Designing a minibinder against a DUF2442 domain-containing protein

The target is a bacterial DUF2442 domain-containing protein, possibly a single domain of it.

Target sequence: MIPATINITAAEQVGDYALRLSFDDGTVQTVDFKPFLSLSRHPAIRAYLEPERFAGFSIEYGELVWGDYDLCFPIADLYRNRLMSDTELEAAA

Starting binder sequence: SSEKREKLYKRIFEFILKKLIEEKKQAEKNGKKITKKQVKRRINEVRFKLYLINPEVSEDIEGFDKFIESAFKEIWKLLQ

Co-folded model of the target and the binder:
């Protein structure tokens, strides 16, 4: 169960493409972005396989972001540590 | 087929718009306005995942990117 309002308070790179995310409810998730980045066919997304570009993440208003929202993920996906599927979006689409 | 793609894009548009209408209502309850950055983020969260999980979207990345650009403009207008 994800809280109705959740924010990321800290992010730390702990692997080549892995971040440890601390949430304001005390939850900690270690999220590996490598599968999402490497399986995507979009060149603008695959560009984040370049280490310096991946390292450029930041936290803005409680959310994880790269650049000017050039790469971002639903906070619920990060909280649940599930980037590679989306039952609701699959049903809608 | 272009009909299948058109119907898909319409469903994606409606899915995103519904989420953003709800987000706008929540912001207004807190005395705030929804911003262009919030709209851009919500659209991008959906589009980036779709490139991976939806074959119709991944088949024509450039066409979907153009749809997203138009969708951003239209949604922003609708939320004002």
């Amino acid at each position: 169960m994800i809280p109705a309002t959740i924010n990321i308070t800290a992010a730390e790179q702990v692997g080549d493409y892995a971040l440890r995310l601390s949430f304001d409810d005390g939850t900690v998730q270690t999220v590996d972005f490598k599968p999402f980045l490497s399986l995507s066919r979009h060149p603008a997304i695959r560009a984040y396989l370049e280490p310096e570009r991946f390292a450029g993440f930041s936290i803005e208003y409680g959310e994880l972001v790269w650049g000017d929202y050039d790469l971002c993920f639903p906070i619920a996906d990060l909280y649940r540590n599930r980037l590679m599927s989306d039952t609701e979006l699959e049903a809608a689409a | 087929s272009s009909e299948k793609r058109e119907k898909l894009y319409k469903r994606i548009f409606e899915f995103i718009l519904k989420k953003l209408i709800e987000e706008k209502k929540q912001a207004e309850k807190n005395g705030k306005k929804i911003t262009k950055k919030q709209v851009k983020r919500r659209i991008n969260e959906v589009r980036f995942k779709l490139y991976l999980i939806n074959p119709e979207v991944s088949e024509d990345i450039e066409g979907f990117d153009k749809f997203i650009e138009s969708a951003f403009k239209e949604i922003w207008k609708l939320l004002q």

All structures and outcomes here are computed predictions, not measurements.

1. What does L50F, in the binder's helix 2, do? Result: the variant ranks worse than the starting design, which remains the running best. L50 rests against target L89, and the larger phenylalanine also reaches E90. However, binder L8, F15 and V46 lose contact with target A93, A92 and L89 respectively, suggesting that the ring disturbs the packing around it.

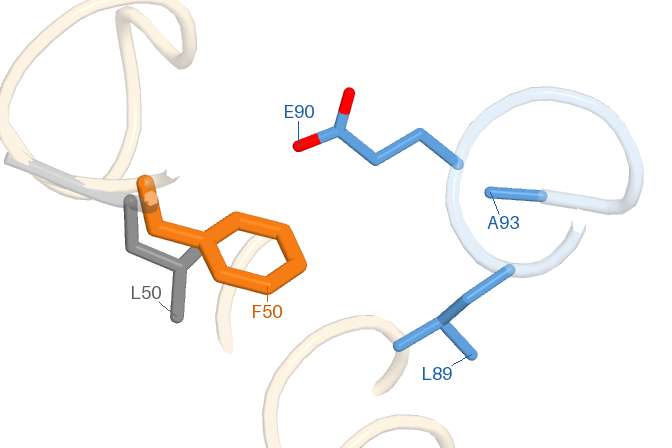
L50F near target L89, E90 and A93, with the old side chain gray, the new one orange and target residues blue. In every panel, a dashed line is a polar contact in that particular model; the description keeps to bonds found in a majority of the models.

2. How does L50W fare at the same position? Result: it ranks worse and is dropped. Tryptophan meets target L89 as leucine does, but binder V46 again loses target L89, and binder L8 loses target A93. Aromatic bulk seems to fit poorly here, even with a new salt bridge elsewhere between binder K40 and target D70.

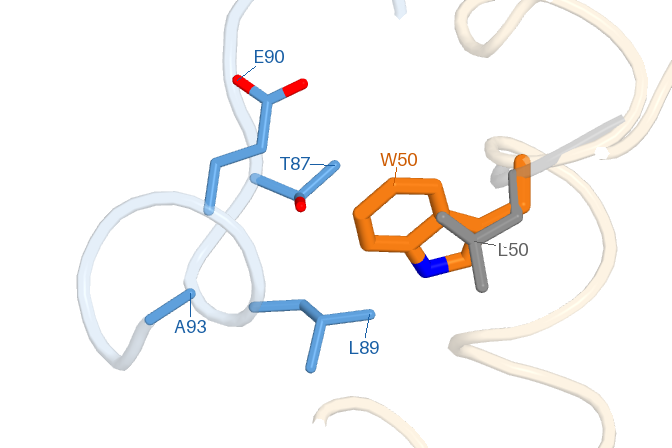
L50W with target T87, L89, E90 and A93.

3. What follows from N54Y+I61N, in a binder loop and helix 4? Result: the pair ranks worse. Y54 settles against target A93, which asparagine only grazes, while N61 gives up isoleucine's packing against target R41 and H42. Losing that nonpolar surface may outweigh the gain, but neither swap is tested alone.

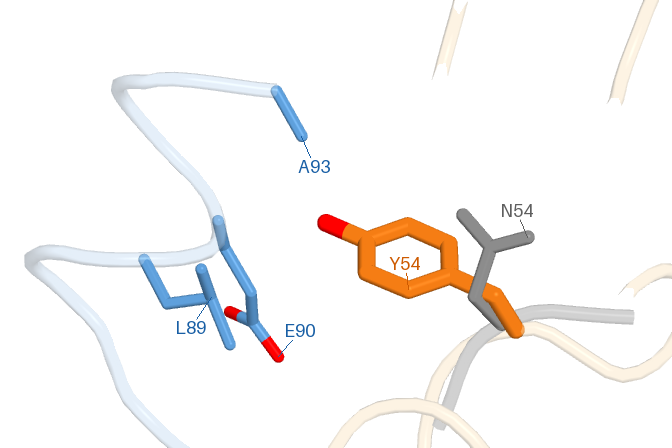
N54Y beside target L89, E90 and A93.

4. What happens when R42D+K49E reverses two charges in the binder's helix 2? Result: the variant ranks far worse. In the running best, R42 forms a salt bridge with target E63, and K49 with target D77 and D86. The variant cannot be placed reliably on the target, so its contacts are unknown. Repulsion between acidic side chains is a likely cause.

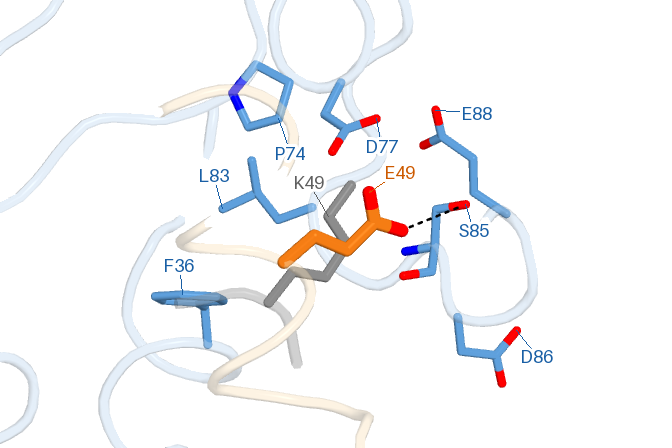
K49E with target residues including P74, D77 and D86.

5. How does L52V, in the binder's helix 2, compare? Result: it ranks better and becomes the running best. Leucine lies against target F36, L39 and M84, while valine keeps F36 and M84 and meets S40 in place of L39. Neighboring binder I53 shifts from target L89 to M84. This largely hydrophobic patch appears to suit the shorter side chain.

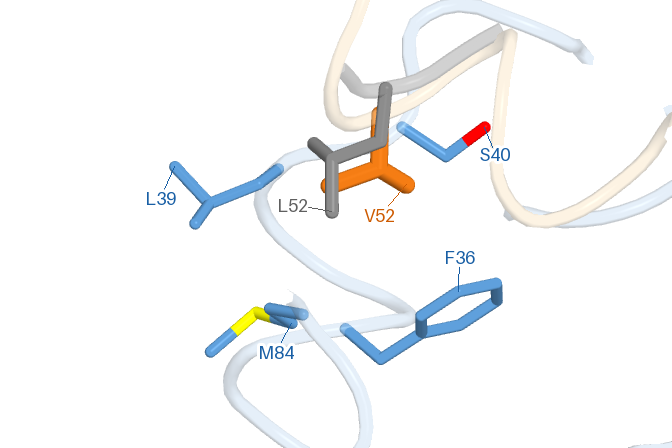
L52V among target F36, L39, S40 and M84.

6. What is the effect of P55A, in the binder's helix 3? Result: this swap ranks far worse. Neither residue holds a steady contact with the target, yet binder L8 loses target A93 and binder K19 loses a salt bridge to target E88. Direct contacts at position 55 offer no explanation; proline's restricted backbone may help set the binder's shape.

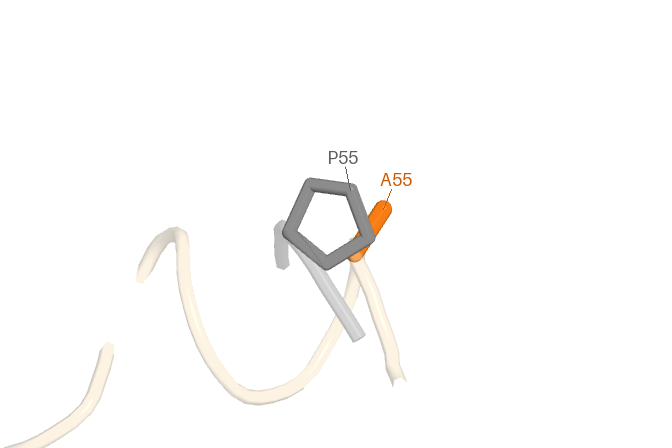
P55A, with no target residue near enough to draw.

7. Where does Y51T, in the binder's helix 2, leave the design? Result: it ranks worse than the running best. Tyrosine's ring lies against target H42 and I45, whereas threonine only brushes those two and S40. The small side chain probably cannot supply the reach and broad surface of the ring.

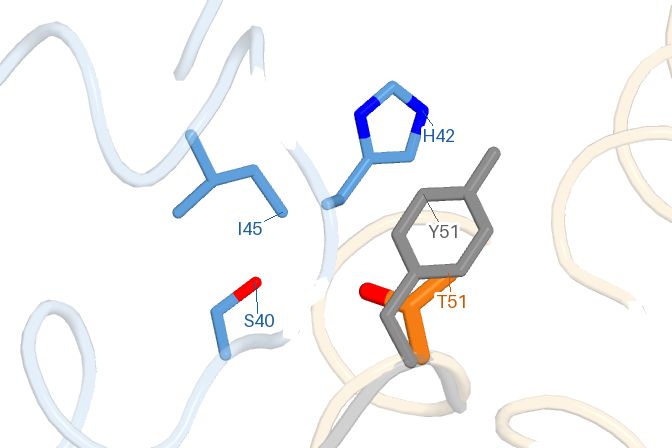
Y51T near target S40, H42 and I45.

8. What does R41M do in the binder's helix 2? Result: the variant ranks far worse. Methionine preserves arginine's packing against target E63, Y69 and C72, but loses the salt bridge to E63 and the hydrogen bonds to the backbone of target L64 and F73. Because that packing survives, the charged, hydrogen-bonding tip of arginine is probably what matters.

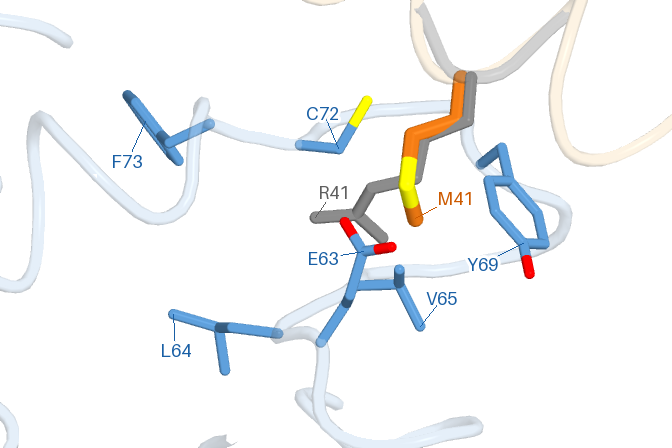
R41M with target E63, L64, V65, Y69, C72 and F73.

9. How does the binder respond to L50V in helix 2? Result: it ranks far worse. Valine makes no lasting contact with target L89, and binder F15 loses that residue too. Together with L50F and L50W, this suggests a narrow size preference: leucine reaches the target, valine falls short, and aromatic rings disturb their neighbors.

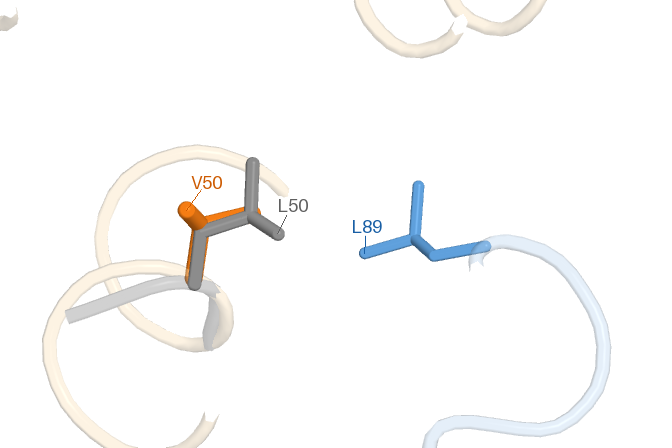
L50V and target L89.

10. What comes of F15L+E45D, in binder helices 1 and 2? Result: the combination ranks worse. F15 covers target E88, L89 and A92, of which leucine keeps only L89. E45 lies along target C72, F73 and P74, of which aspartate keeps only P74. Shortening the acid removes its close approach to the like-charged target E63, but the packing lost at either position may cost more.

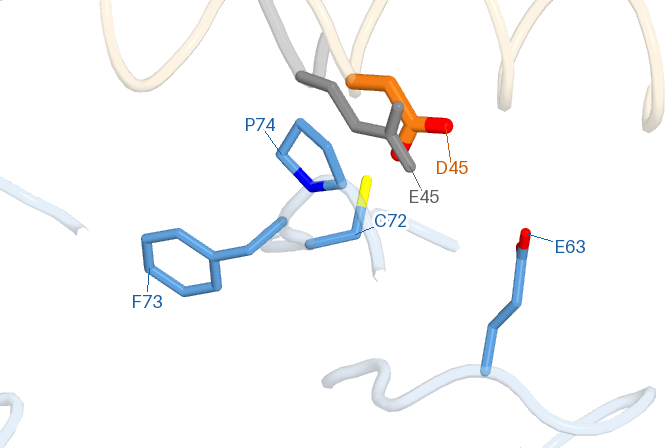
E45D beside target E63, C72, F73 and P74.

11. How does K37A+V52I, both in the binder's helix 2, fare? Result: this variant ranks far worse. A37 still touches target Y69, and I52 meets target F36, S40 and M84 just as valine does, so the contacts explain little. Binder I53 moves from target M84 back to L89. Extra bulk at 52 or a smaller surface at 37 could be responsible.

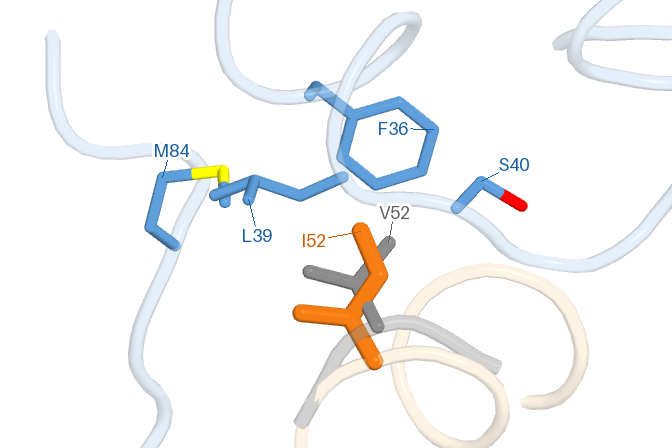
V52I among target F36, L39, S40 and M84.

12. What happens with V46M, in the binder's helix 2? Result: it ranks better, so the running best now carries L52V+V46M. Methionine only skims target L89, which valine packs against. Elsewhere, binder I12 gains target A93, and binder I53 trades target M84 for L89. The swap's own contacts do not explain the gain, which may come indirectly from how the binder's helices sit together.

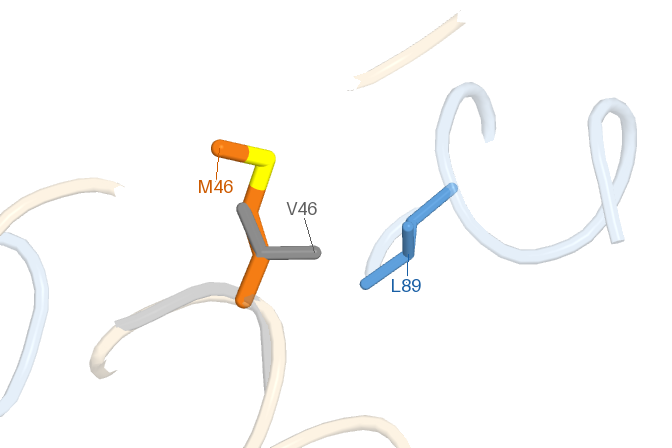
V46M and target L89.

13. What does R11L+I61H do in binder helices 1 and 4? Result: the pair ranks far worse. L11 touches target A93, but its side chain cannot replace arginine's hydrogen bond to the backbone of target A92. Binder L8 and I12 also lose target A93. H61 keeps isoleucine's contact with target H42 but not with target R41. Either swap could account for the drop.

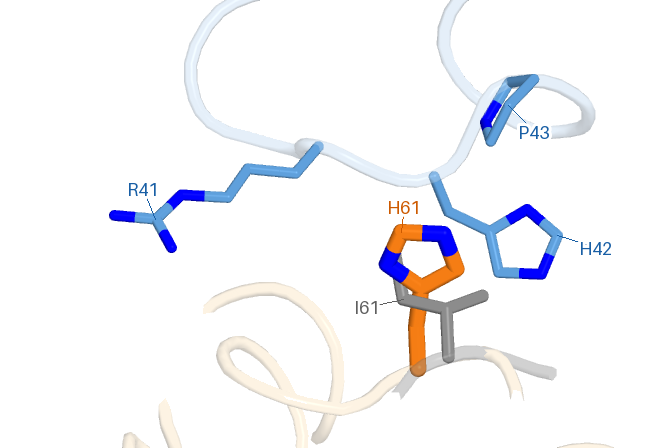
I61H near target R41, H42 and P43.

14. How does F15L+L50F, in binder helices 1 and 2, compare? Result: it ranks far worse than the running best. L15 retains target E88 but loses L89 and A92, while F50 stays on target L89. Binder R11 loses its hydrogen bond to target A92, and binder L8 and I12 leave target A93. Helix 1 appears to loosen from the end of the target chain.

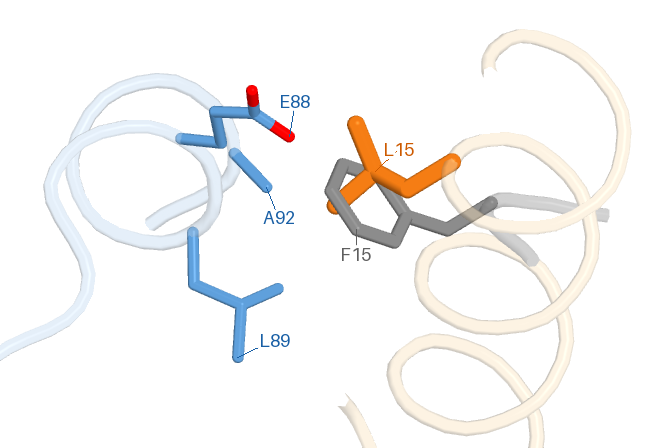
F15L with target E88, L89 and A92.

15. What follows from K37M+N54V, in the binder's helix 2 and the loop after it? Result: the variant ranks worse. Methionine, like lysine, rests on target Y69, and valine meets target A93 more fully than asparagine. Meanwhile binder I12 loses target A93, and binder R41 loses its hydrogen bond to target F73. As with N54Y, added packing at 54 brings no net gain, though a second swap clouds both cases.

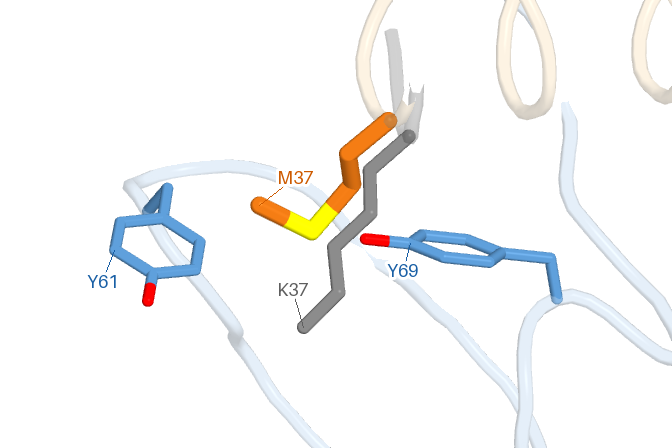
K37M beside target Y61 and Y69.

16. What is the effect of F15M, in the binder's helix 1? Result: this swap ranks far worse. Methionine keeps target E88 and L89 but misses A92. Binder R11 also loses its hydrogen bond to target A92, as in both variants containing F15L. With position 15 changed alone, the inference is firmer that the rigid ring helps hold this stretch of target against helix 1.

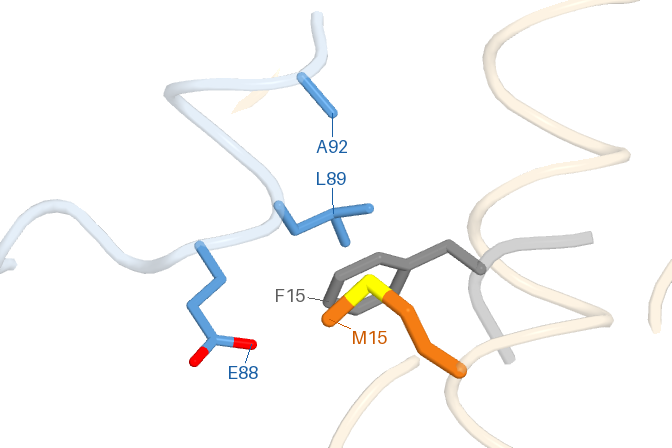
F15M with target E88, L89 and A92.

17. What comes of K37I+F48N, both in the binder's helix 2? Result: the variant ranks better, and both swaps join the running best. I37 keeps lysine's contact with target Y69. F48 lies against target I45, D70, L71 and C72, whereas N48 meets target F36 and I45 and hydrogen-bonds to the backbone of D70. Binder R41 gains a salt bridge to target E60 while losing its hydrogen bonds to target L64 and F73, and binder R47 gains a hydrogen bond to target H42. A small amide may suit the polar target backbone near position 48, but the credit cannot be assigned to either swap.

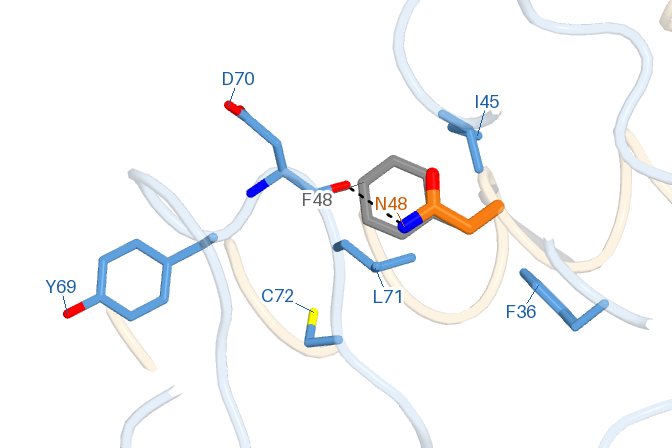
F48N among target F36, I45, Y69, D70, L71 and C72.

18. How does Y51T fare in helix 2 of this running best? Result: it ranks far worse and is dropped. Threonine keeps tyrosine's backbone hydrogen bond with target R41 and its contact with target H42, and adds a hydrogen bond to target S40, but loses target I45. Both tests of this swap give up packing against I45, which suggests that a new hydrogen bond does not make up for the ring.

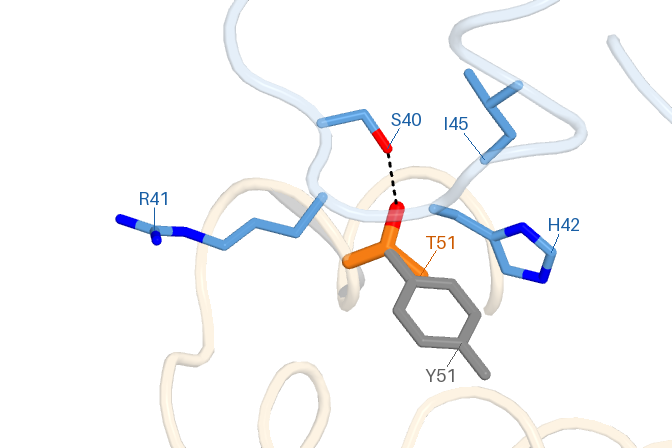
Y51T near target S40, R41, H42 and I45.

The overall best is variant 17, which carries K37I+V46M+F48N+L52V. It ranks far better than the starting design, and its interface is predicted with confidence.

Final binder sequence: SSEKREKLYKRIFEFILKKLIEEKKQAEKNGKKITKIQVKRRINEMRNKLYVINPEVSEDIEGFDKFIESAFKEIWKLLQ

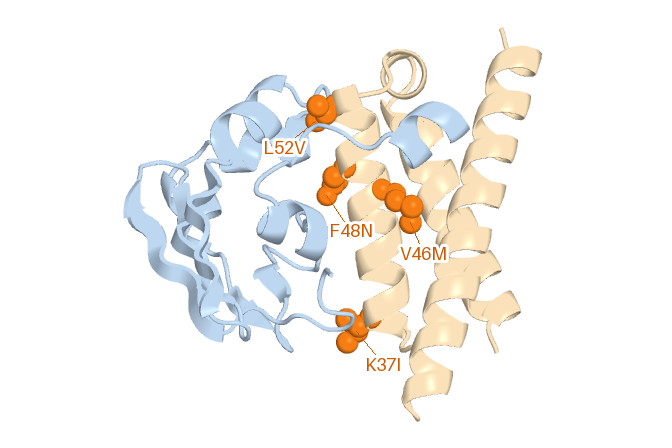
The whole final complex, with the target pale blue, the binder pale orange and side chains that differ from the start as orange spheres.

The predictions favor a binder whose helix 2 carries most of the interface and presents positive charges to the target's acids. Binder K40 pairs with target D68, binder R41 with target E60 and E63, binder R42 with target E63, and binder K49 with target D77 and D86. Of these, only R41 is tested alone, and packing without its polar tip appears insufficient.

They also favor closely sized side chains for packing. Around target L89 and A92, that means phenylalanine at binder position 15 and leucine at 50, supported by the hydrogen bond from binder R11. Binder Y51 suits target H42 and I45, and the compact binder V52 suits target F36 and M84. Within the binder, methionine at 46 and proline at 55 are favored despite little direct contact, and isoleucine at 37 with asparagine at 48 is favored as a pair. Binder I61 is worth keeping against target H42, though that evidence comes only from paired swaps.

The predictions argue against neutralizing binder R41, making positions 42 and 49 both acidic, replacing the rings at 15 and 51 with smaller side chains, putting valine or an aromatic ring at 50, and exchanging P55 for alanine. A new contact often comes at the expense of its neighbors, so each swap should be judged across the whole predicted interface.